Design review of an antibody Fv against a lytic transglycosylase domain-containing protein

Target sequence: MVVAASAQSRVPERLTYAMVRAESAGDPTALSRTGAMGLMQLMPQTARAYRVDDPYDPWQNLVGGTRYLHDLLARYHGNVTLAVAAYNAGPRAVDRYRGIPPFTETRAYVSRVLRDLGS

Starting Fv: VH: QVQLQQSGTELMRPGASVKISCKAFGYTFTKYKMNWMKQRPGQGLDWIGYILADSGKTTNNRKFKGKATLTVDRSSSTAYMELSSLTSEDSAVYYCARQYIPTFIIDYWGQGTLVTVSA VL: DIVLTQSPTYLAVSLGQRATISCRASESVQLFNIALVHWYQQKPGQPPKLLIYRASNLASGIPARFSGSGSRTDFTLTINPVETDDVATYYCQQSLNPPYTFGSGTKLEIK

Co-folded model of the target and the binder:
């Protein structure tokens, strides 16, 4: 499932696995306090933008999440660190700070994903 | 107490359409998906699809494309399934069954609605 | 579509003995550490009732003599000891990937 969604959206499958682990620990039922949903923790506005009808369906969530990740990778010219930071903090924050925003959560998130990729 | 109350037995002729209701009691209707299943006499269960009660979005089994249409009326906490262009192959018991939107578990079923299609 | 194959189709068990029902999926129904296979009991004239969810978790109000195990493609429902109230048809069901699919059923009888 992850491999197929990653291939369809043209993102590295290892990055998708790392993001799923960081976002939900592989729990497709996950719901954050702020309303992020499913395997890749899609916010309602992101789910709407990527036409995810059921954010708790594993396939729909992964396709929407990997499409969003693809667009962020394109926005930051393949820079994985910035794309991952933008996934967590939003691209506007990454653009404003011209890098990883000085948010404790976002820096920890980026470190977690990059460490997982390096294992 | 949780209850799903389905409409009564339908005796139909080929080519007609029928609309089956499923009224929900004892829980917050909009927090659940409503699944629909078909069971022919002495046979197993076929999943028709589900509808998200909050958004009206559906996920449908392609086997029933053009046959079954799922809708909800949130104000009356009622889900509907319409079967069109009835044939003898549509003679079955039809069940509604709820599923909490963040989960994968169908935990409560209606009593079933018998549809009989005869010449 | 994911096909679920149950065996046996019919099962006759003496009161107080163990009944074992198998469900095999045509492809893995495992999502990370979560197996998305569930078991239902259906008595004549009644809707199915949830027994076991996510392979091994006992549903609310279900007696502890029902248990489930398995992962990926191979799953088992165990009833031990079998009681007269257990005469029913049992179905496995997967919810990993729509269309959701059910096994063909196993009819349990007391011999």
């Amino acid at each position: 499932m992850v491999v197929a969604a990653s291939a369809q959206s043209r993102v590295p499958e290892r990055l998708t696995y790392a993001m799923v682990r960081a976002e939900s620990a592989g729990d497709p039922t996950a719901l954050s306090r702020t309303g992020a949903m499913g395997l890749m923790q899609l916010m309602p506005q992101t789910a709407r933008a990527y036409r995810v009808d059921d954010p708790y369906d594993p396939w729909q969530n992964l396709v929407g999440g990997t499409r969003y990740l693809h667009d962020l990778l394109a926005r930051y010219h393949g820079n994985v660190t910035l794309a991952v930071a933008a996934y967590n903090a939003g691209p506007r924050a990454v653009d404003r700070y011209r890098g990883i925003p000085p948010f404790t959560e976002t820096r920890a998130y980026v470190s977690r994903v990059l460490r997982d990729l390096g294992s | 107490q949780v209850q799903l109350q389905q409409s009564g037995t339908e005796l139909m002729r080929p080519g007609a359409s029928v609309k089956i209701s499923c009224k929900a009691f004892g829980y917050t209707f909009t927090k659940y998906k409503m699944n629909w299943m078909k069971q022919r006499p002495g046979q197993g269960l076929d999943w028709i699809g589900y509808i998200l009660a909050d958004s009206g979005k559906t996920t449908n089994n392609r086997k029933f494309k053009g046959k079954a249409t799922l809708t909800v009326d949130r104000s009356s906490s009622t889900a509907y399934m319409e079967l069109s262009s009835l044939t003898s192959e549509d003679s079955a018991v039809y069940y509604c069954a709820r599923q909490y939107i963040p989960t994968f578990i169908i935990d409560y079923w209606g009593q079933g609605t018998l549809v009989t299609v005869s010449a | 579509d994911i096909v679920l194959t149950q065996s046996p189709t019919y099962l006759a068990v003496s009161l107080g003995q163990r009944a074992t029902i198998s469900c095999r999926a045509s492809e893995s129904v495992q999502l990370f550490n979560i197996a998305l296979v569930h078991w239902y009991q259906q008595k004549p004239g009644q809707p199915p009732k949830l027994l076991i969810y996510r392979a091994s978790n006992l549903a609310s109000g279900i007696p502890a003599r029902f248990s489930g195990s398995g992962s990926r493609t191979d799953f088992t429902l165990t009833i031990n000891p079998v009681e007269t109230d257990d005469v029913a048809t049992y179905y496995c069901q997967q919810s990993l990937n729509p269309p959701y699919t059910f096994g063909s059923g196993t009819k349990l009888e007391i011999k």

The site on the target combined a loop from Gly26 to Leu31, a largely nonpolar patch around Met1, Val2, Tyr17, Val20, Leu39 and Pro58, and an acidic stretch holding Asp53, Asp54, Tyr56 and Asp57, with Gln60 nearby. Binder residues are marked VH or VL and numbered sequentially along each chain, while unmarked residues belong to the target. Every structure and outcome here was computed, and none was measured.

In the starting model, VH Lys33, VH Tyr50, VH Leu52 and VH Lys57 faced Asp53 and Asp54, while CDR-H3 lay against Pro28, Thr29, Tyr56 and Pro58. VL Leu31, VL Phe32, VL Ile34 and VL Leu96 covered Pro28 and the nonpolar patch. Each candidate was compared with the parent sequence, meaning the best design up to that point.

The first candidate, VH p.Lys33Asp, ranked far worse than the starting design. In CDR-H1, the lysine had formed a salt bridge with Asp54, and with aspartate there the complex could not be modelled reliably. The substitution probably replaced an attraction with repulsion between carboxylates.

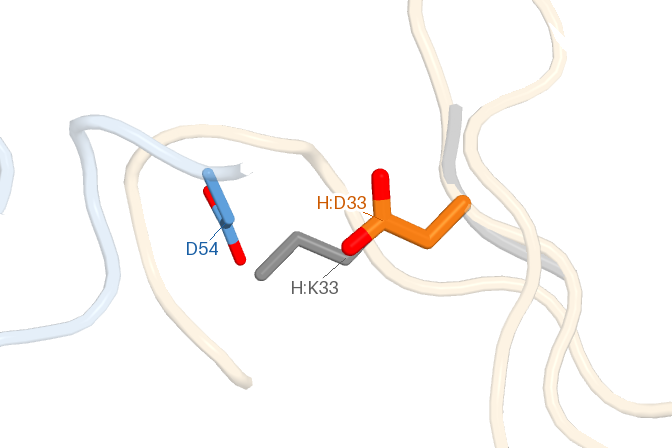
VH p.Lys33Asp is shown near Asp54, laid onto the earlier design's pose, with the old side chain gray, the new one orange and target residues blue. Dashes in these pictures mark polar contacts in a single prediction; a bond that most other predictions lack is treated as absent in the text.

With VH p.Pro102Arg, the modelled interaction got stronger. The proline in CDR-H3 had rested against Tyr56. Arginine kept that contact, reached the target's Leu31 and hydrogen-bonded to the backbone of Thr29, although VH Ile101 lost its hold on Tyr56. A long side chain ending in hydrogen-bond donors seemed well suited to spanning the tyrosine and the neighboring loop. This candidate became the parent sequence.

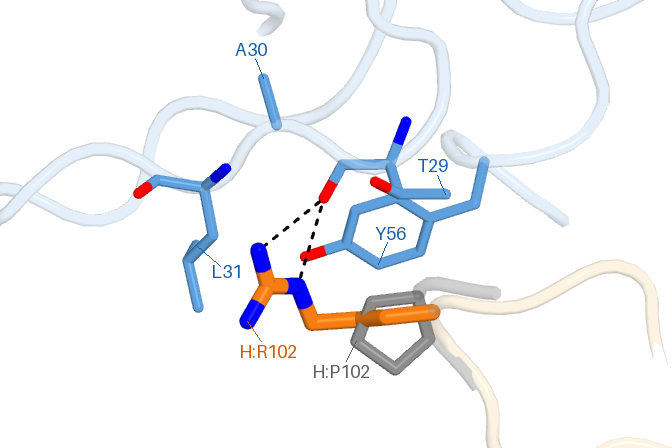
VH p.Pro102Arg is shown with target Thr29, Ala30, Leu31 and Tyr56.

VL p.Leu31His gave a far poorer predicted binder. This CDR-L1 leucine had nestled among Pro28, Leu39 and Pro58. Histidine no longer met Pro58, and the adjacent VL Phe32 lost contact with Leu39. A flat, polar ring was probably a poor match for this nonpolar spot, and the leucine stayed.

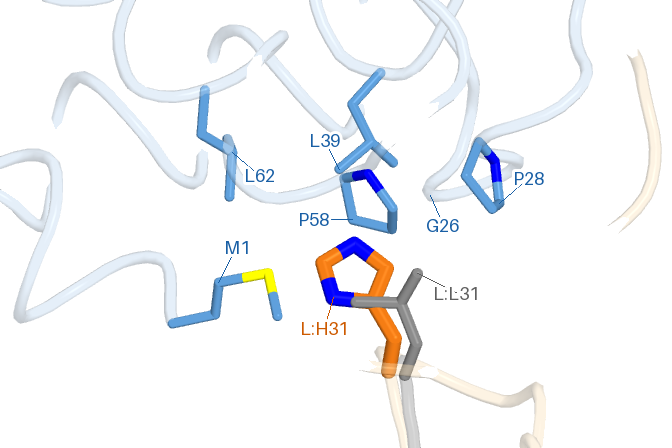
VL p.Leu31His is shown with target Met1, Gly26, Pro28, Leu39, Pro58 and Leu62.

The candidate combining VL p.Asn33Asp and VL p.Asn97Lys ranked about level with the parent sequence. VL position 33, in CDR-L1, had no consistent contact with the target in either form, and the CDR-L3 lysine lay against Met1 as the asparagine had. Neither new charge found a partner. A salt bridge appeared between VH Lys57 and Asp53 without any net benefit, and neither substitution was kept.

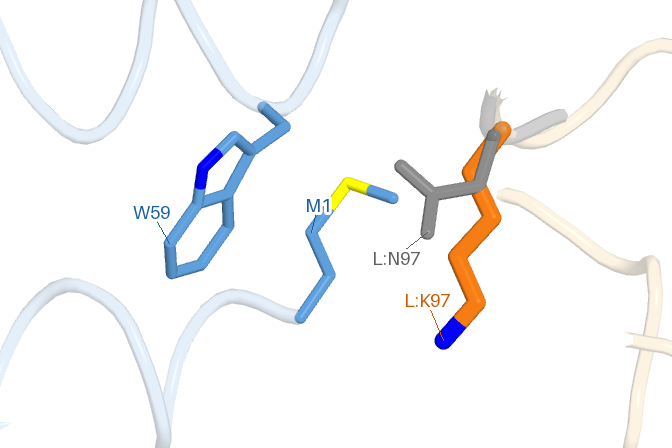
VL p.Asn97Lys is shown with target Met1 and Trp59.

Pairing VH p.Lys57Ser with VL p.Asn97Asp weakened the modelled interaction. The CDR-H2 serine still touched Asp53, but the aspartate lost the asparagine's contact with Met1, and a hydrogen bond from VH Thr59 to Gln60 disappeared. Both substitutions made the binder more negative near an acidic surface, which may explain the decline, though their effects could not be separated. The pair was dropped.

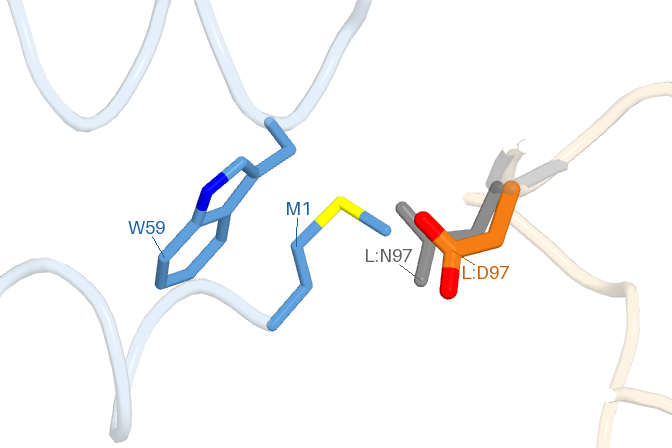
VL p.Asn97Asp is shown with target Met1 and Trp59.

VH p.Leu52Gln ranked worse. In CDR-H2, leucine had leaned against Asp54, whereas glutamine hydrogen-bonded to the backbone of Asp53. VH Lys57 gained a salt bridge with Asp53, and VH Thr59 lost its bond to Gln60. The new polar contacts apparently did not repay what was given up, so the parent sequence stood.

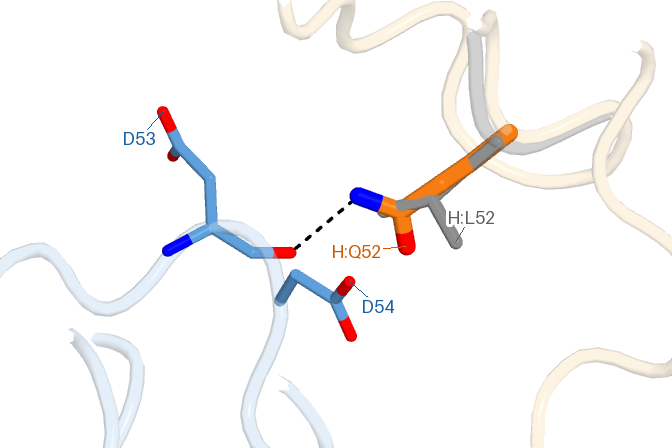
VH p.Leu52Gln is shown with target Asp53 and Asp54.

VH p.Lys57Gly made a poorer predicted binder. The lysine had lain alongside Asp53, and glycine made no lasting contact with the target. Together with the earlier serine candidate, this suggested value in a long, positive side chain beside the aspartate, although glycine could also have loosened CDR-H2. The lysine was retained.

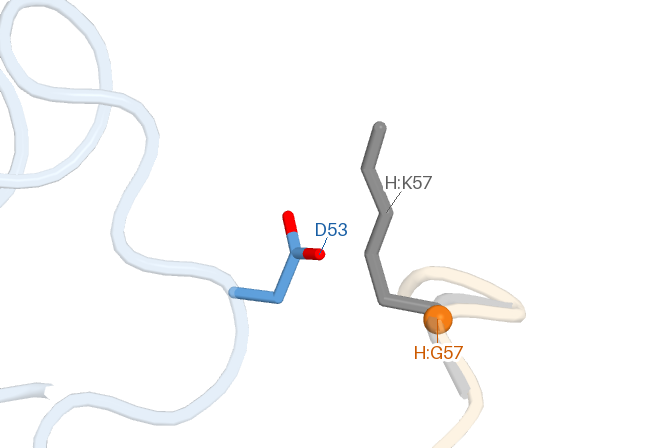
VH p.Lys57Gly is shown with target Asp53.

With VH p.Arg102Val, the modelled interaction became far weaker. Arginine had linked the Thr29 backbone, the target's Leu31 and Tyr56, while the valine candidate had no dependable placement on the target. A short, branched side chain could offer neither that reach nor the hydrogen bond. Proline had been tolerated without them, perhaps because its ring constrained the loop. Arginine remained in the parent sequence.

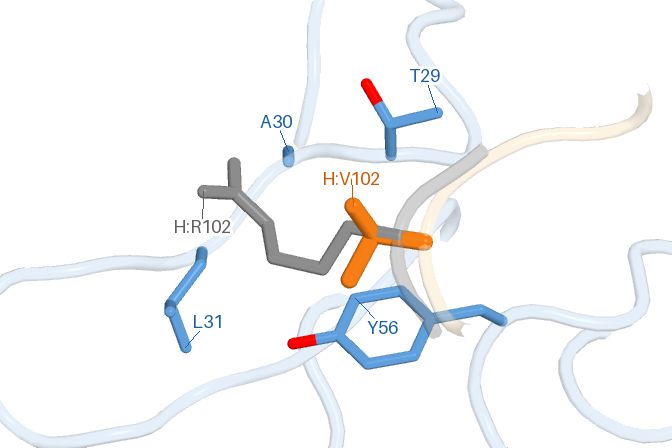
VH p.Arg102Val is shown with target Thr29, Ala30, Leu31 and Tyr56.

The candidate carrying VH p.Arg102Tyr and VL p.Leu31Trp ranked far worse. It gave up both the arginine that bonded to Thr29 and the leucine that sat among Pro28, Leu39 and Pro58, and its binding mode was too uncertain to interpret. The bulky rings may have fitted badly, but neither could be blamed individually. Both were discarded.

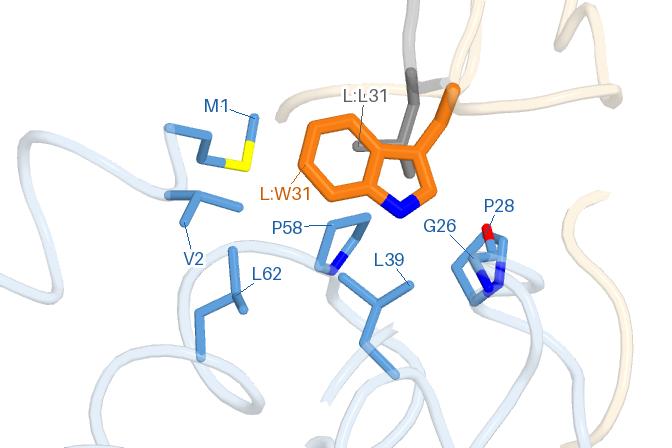
VL p.Leu31Trp is shown with target Met1, Val2, Gly26, Pro28, Leu39, Pro58 and Leu62.

Together, VH p.Phe104Gln and VL p.Ile34Phe produced a better predicted binder. In CDR-H3, phenylalanine had covered Pro28, Thr29 and Pro58, whereas glutamine hydrogen-bonded to Asp54 and lay against Tyr56. In CDR-L1, the new phenylalanine kept the isoleucine's contact with Pro28 and extended to Asp27. An amide plausibly suited the acidic stretch while a broader ring covered more of the loop, but neither substitution was tested alone. Both passed into the parent sequence.

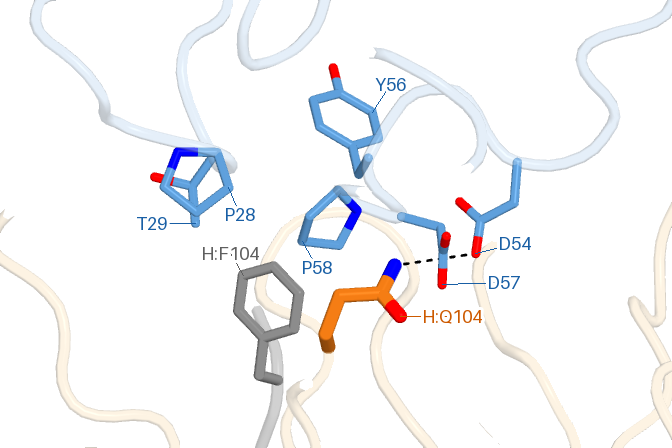
VH p.Phe104Gln is shown with target Pro28, Thr29, Asp54, Tyr56, Asp57 and Pro58.

VH p.Arg102Leu ranked far below this parent sequence. The arginine's contacts with Thr29, the target's Leu31 and Tyr56 gave way to a complex that could not be placed with any certainty. Leucine was longer than valine but equally uncharged and unable to donate a side-chain hydrogen bond, which suggested that nonpolar bulk was not enough. It was not adopted.

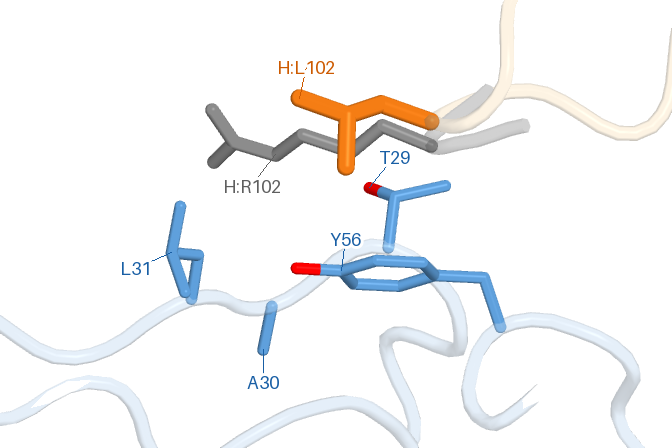
VH p.Arg102Leu is shown with target Thr29, Ala30, Leu31 and Tyr56.

Combining VH p.Leu52Phe with VH p.Arg102Tyr yielded a far poorer predicted binder. Aromatic rings replaced the leucine beside Asp54 and the arginine at the Thr29 loop, and no trustworthy arrangement emerged. Losing arginine could have been sufficient, given the single substitutions at that position, so little was learned about VH Phe52. The parent sequence was unchanged.

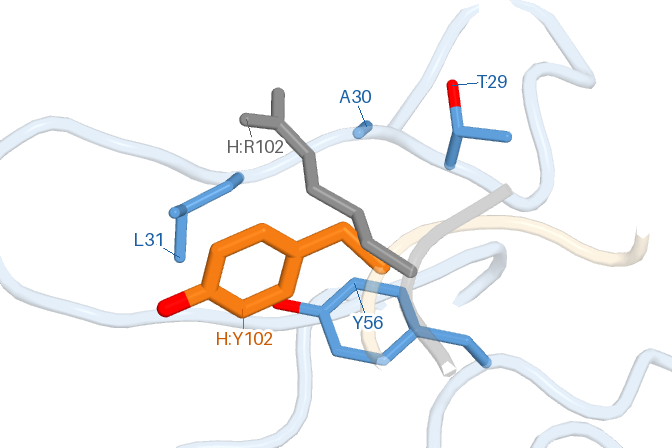
VH p.Arg102Tyr is shown with target Thr29, Ala30, Leu31 and Tyr56.

For VH p.Arg102Leu with VL p.Leu31Met, the modelled interaction was far weaker. The model was too unsettled to show what replaced the old contacts around Thr29 and Pro28. Since VH Leu102 had done similar damage alone, the flexible, nonpolar methionine evidently did not rescue it, and its own merit remained unknown. Neither was carried forward.

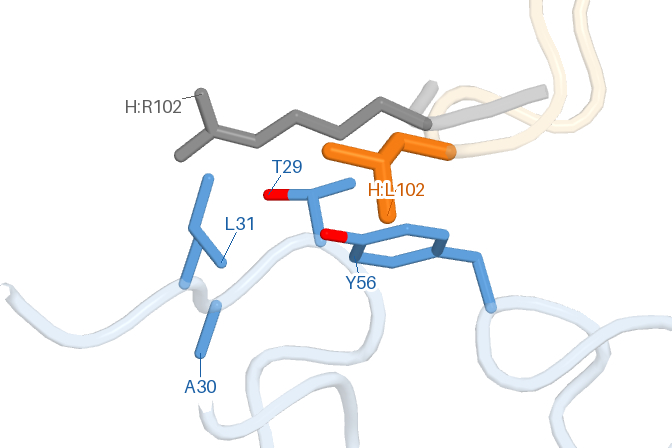
VH p.Arg102Leu is shown laid onto the earlier design's pose, with target Thr29, Ala30, Leu31 and Tyr56.

VH p.Tyr50Asp ranked worse. This CDR-H2 tyrosine had hydrogen-bonded to Asp54 in the starting model, but in the parent sequence it only grazed Asp54, Asp57 and Gln60. Aspartate made no persistent contact, while VH Lys33 gained some packing against Asp54. Placing another carboxylate near the target's aspartates was probably unfavorable, as losing the ring may also have been. The tyrosine stayed.

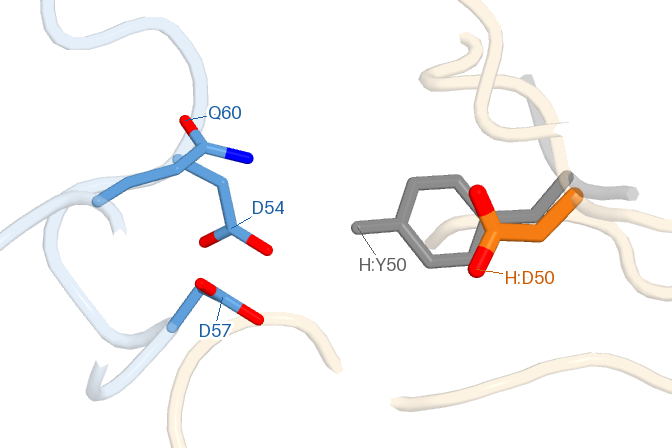
VH p.Tyr50Asp is shown with target Asp54, Asp57 and Gln60.

VL p.Pro98Lys strengthened the modelled interaction. The CDR-L3 proline had only brushed Asp57, and lysine formed a salt bridge with it. Unlike the lysine tried at neighboring VL position 97, this one reached an acidic partner, which probably accounted for the gain. The candidate became the parent sequence.

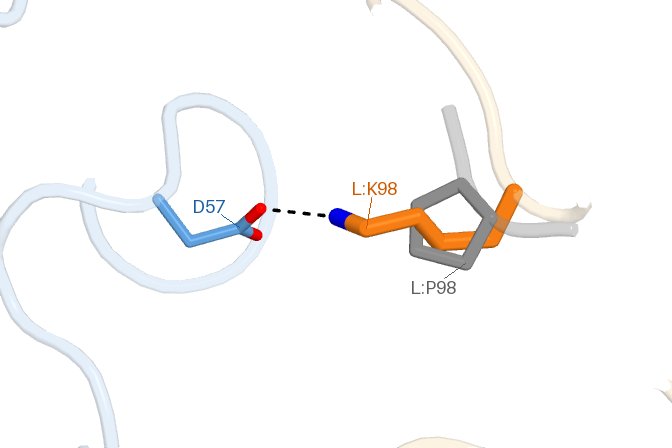
VL p.Pro98Lys is shown with target Asp57.

VL p.Leu36Phe left the ranking essentially unchanged. The CDR-L1 leucine had not consistently reached the target, while phenylalanine met Pro28 and Pro58. However, VH Gln104, which in the parent sequence now touched those prolines and bonded to the Tyr56 backbone, gave up these contacts for a hydrogen bond to Asp54. VH Lys33 and VH Leu52 also gained packing against Asp54 and Asp53, respectively. The ring seemed mainly to take over surface that was already covered, and it was not kept.

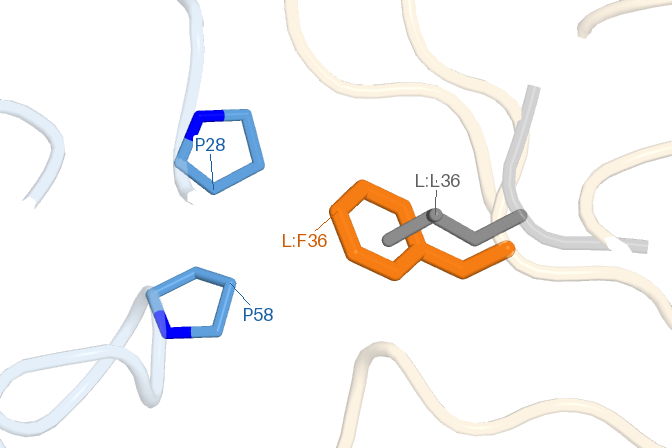
VL p.Leu36Phe is shown with target Pro28 and Pro58.

VH p.Thr103Leu was a poorer predicted binder. The CDR-H3 threonine had made only glancing contact with Thr29. Leucine pressed against it more fully, but VH Gln104 lost contact with Pro28. The added bulk may have shifted the loop at its neighbor's expense, and the threonine was retained.

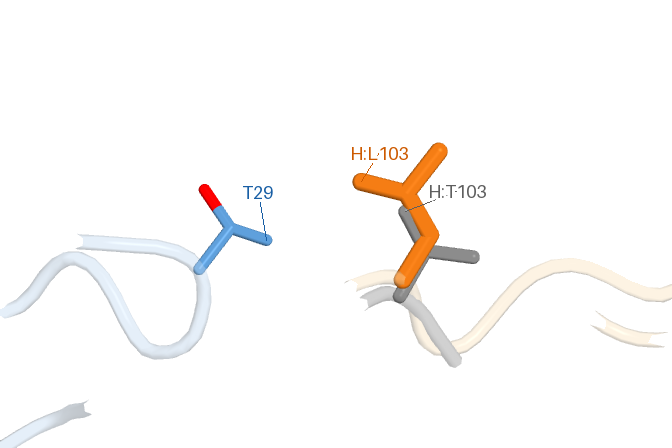
VH p.Thr103Leu is shown with target Thr29.

The best design overall carried VH p.Pro102Arg, VH p.Phe104Gln, VL p.Ile34Phe and VL p.Pro98Lys. It ranked far better than the start, and its interface was predicted with confidence.

Final Fv: VH: QVQLQQSGTELMRPGASVKISCKAFGYTFTKYKMNWMKQRPGQGLDWIGYILADSGKTTNNRKFKGKATLTVDRSSSTAYMELSSLTSEDSAVYYCARQYIRTQIIDYWGQGTLVTVSA VL: DIVLTQSPTYLAVSLGQRATISCRASESVQLFNFALVHWYQQKPGQPPKLLIYRASNLASGIPARFSGSGSRTDFTLTINPVETDDVATYYCQQSLNKPYTFGSGTKLEIK

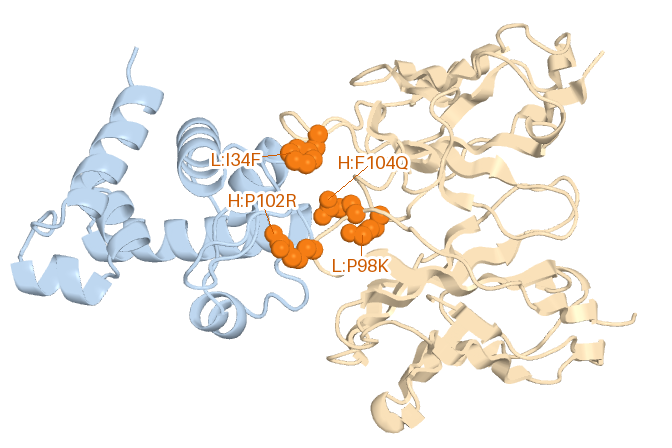
The whole final complex is shown with the target pale blue, the binder pale orange and the side chains that differ from the start as orange spheres.

Along the acidic stretch, the predictions favored positive side chains within reach of a partner: VH Lys33 at Asp54, VL Lys98 at Asp57 and VH Lys57 beside Asp53. VH Tyr50, hydrogen-bonded to Asp54 in the final model, and VH Leu52 supported this region. At VH position 102 they strongly favored arginine, which bonded to the Thr29 backbone while lying against Tyr56 and the target's Leu31.

On the nonpolar side, the preferred design placed VL Leu31 among Pro28, Leu39 and Pro58, VL Phe32 against Val2, Tyr17, Val20 and Gly26, and VL Leu96 on Met1, though the last two were never varied. VL Phe34, over Asp27 and Pro28, was favored as a pair with VH Gln104, which finally lay on Pro28 and Pro58 and bonded to the Tyr56 backbone.

The predictions argued against aspartate at VH positions 33 and 50, valine or leucine in place of VH Arg102, histidine at VL position 31, glutamine at VH position 52 and removal of the VH Lys57 side chain. Extra bulk at VH position 103 or VL position 36 brought no predicted gain, and in both cases the new contact came with a loss at VH Gln104.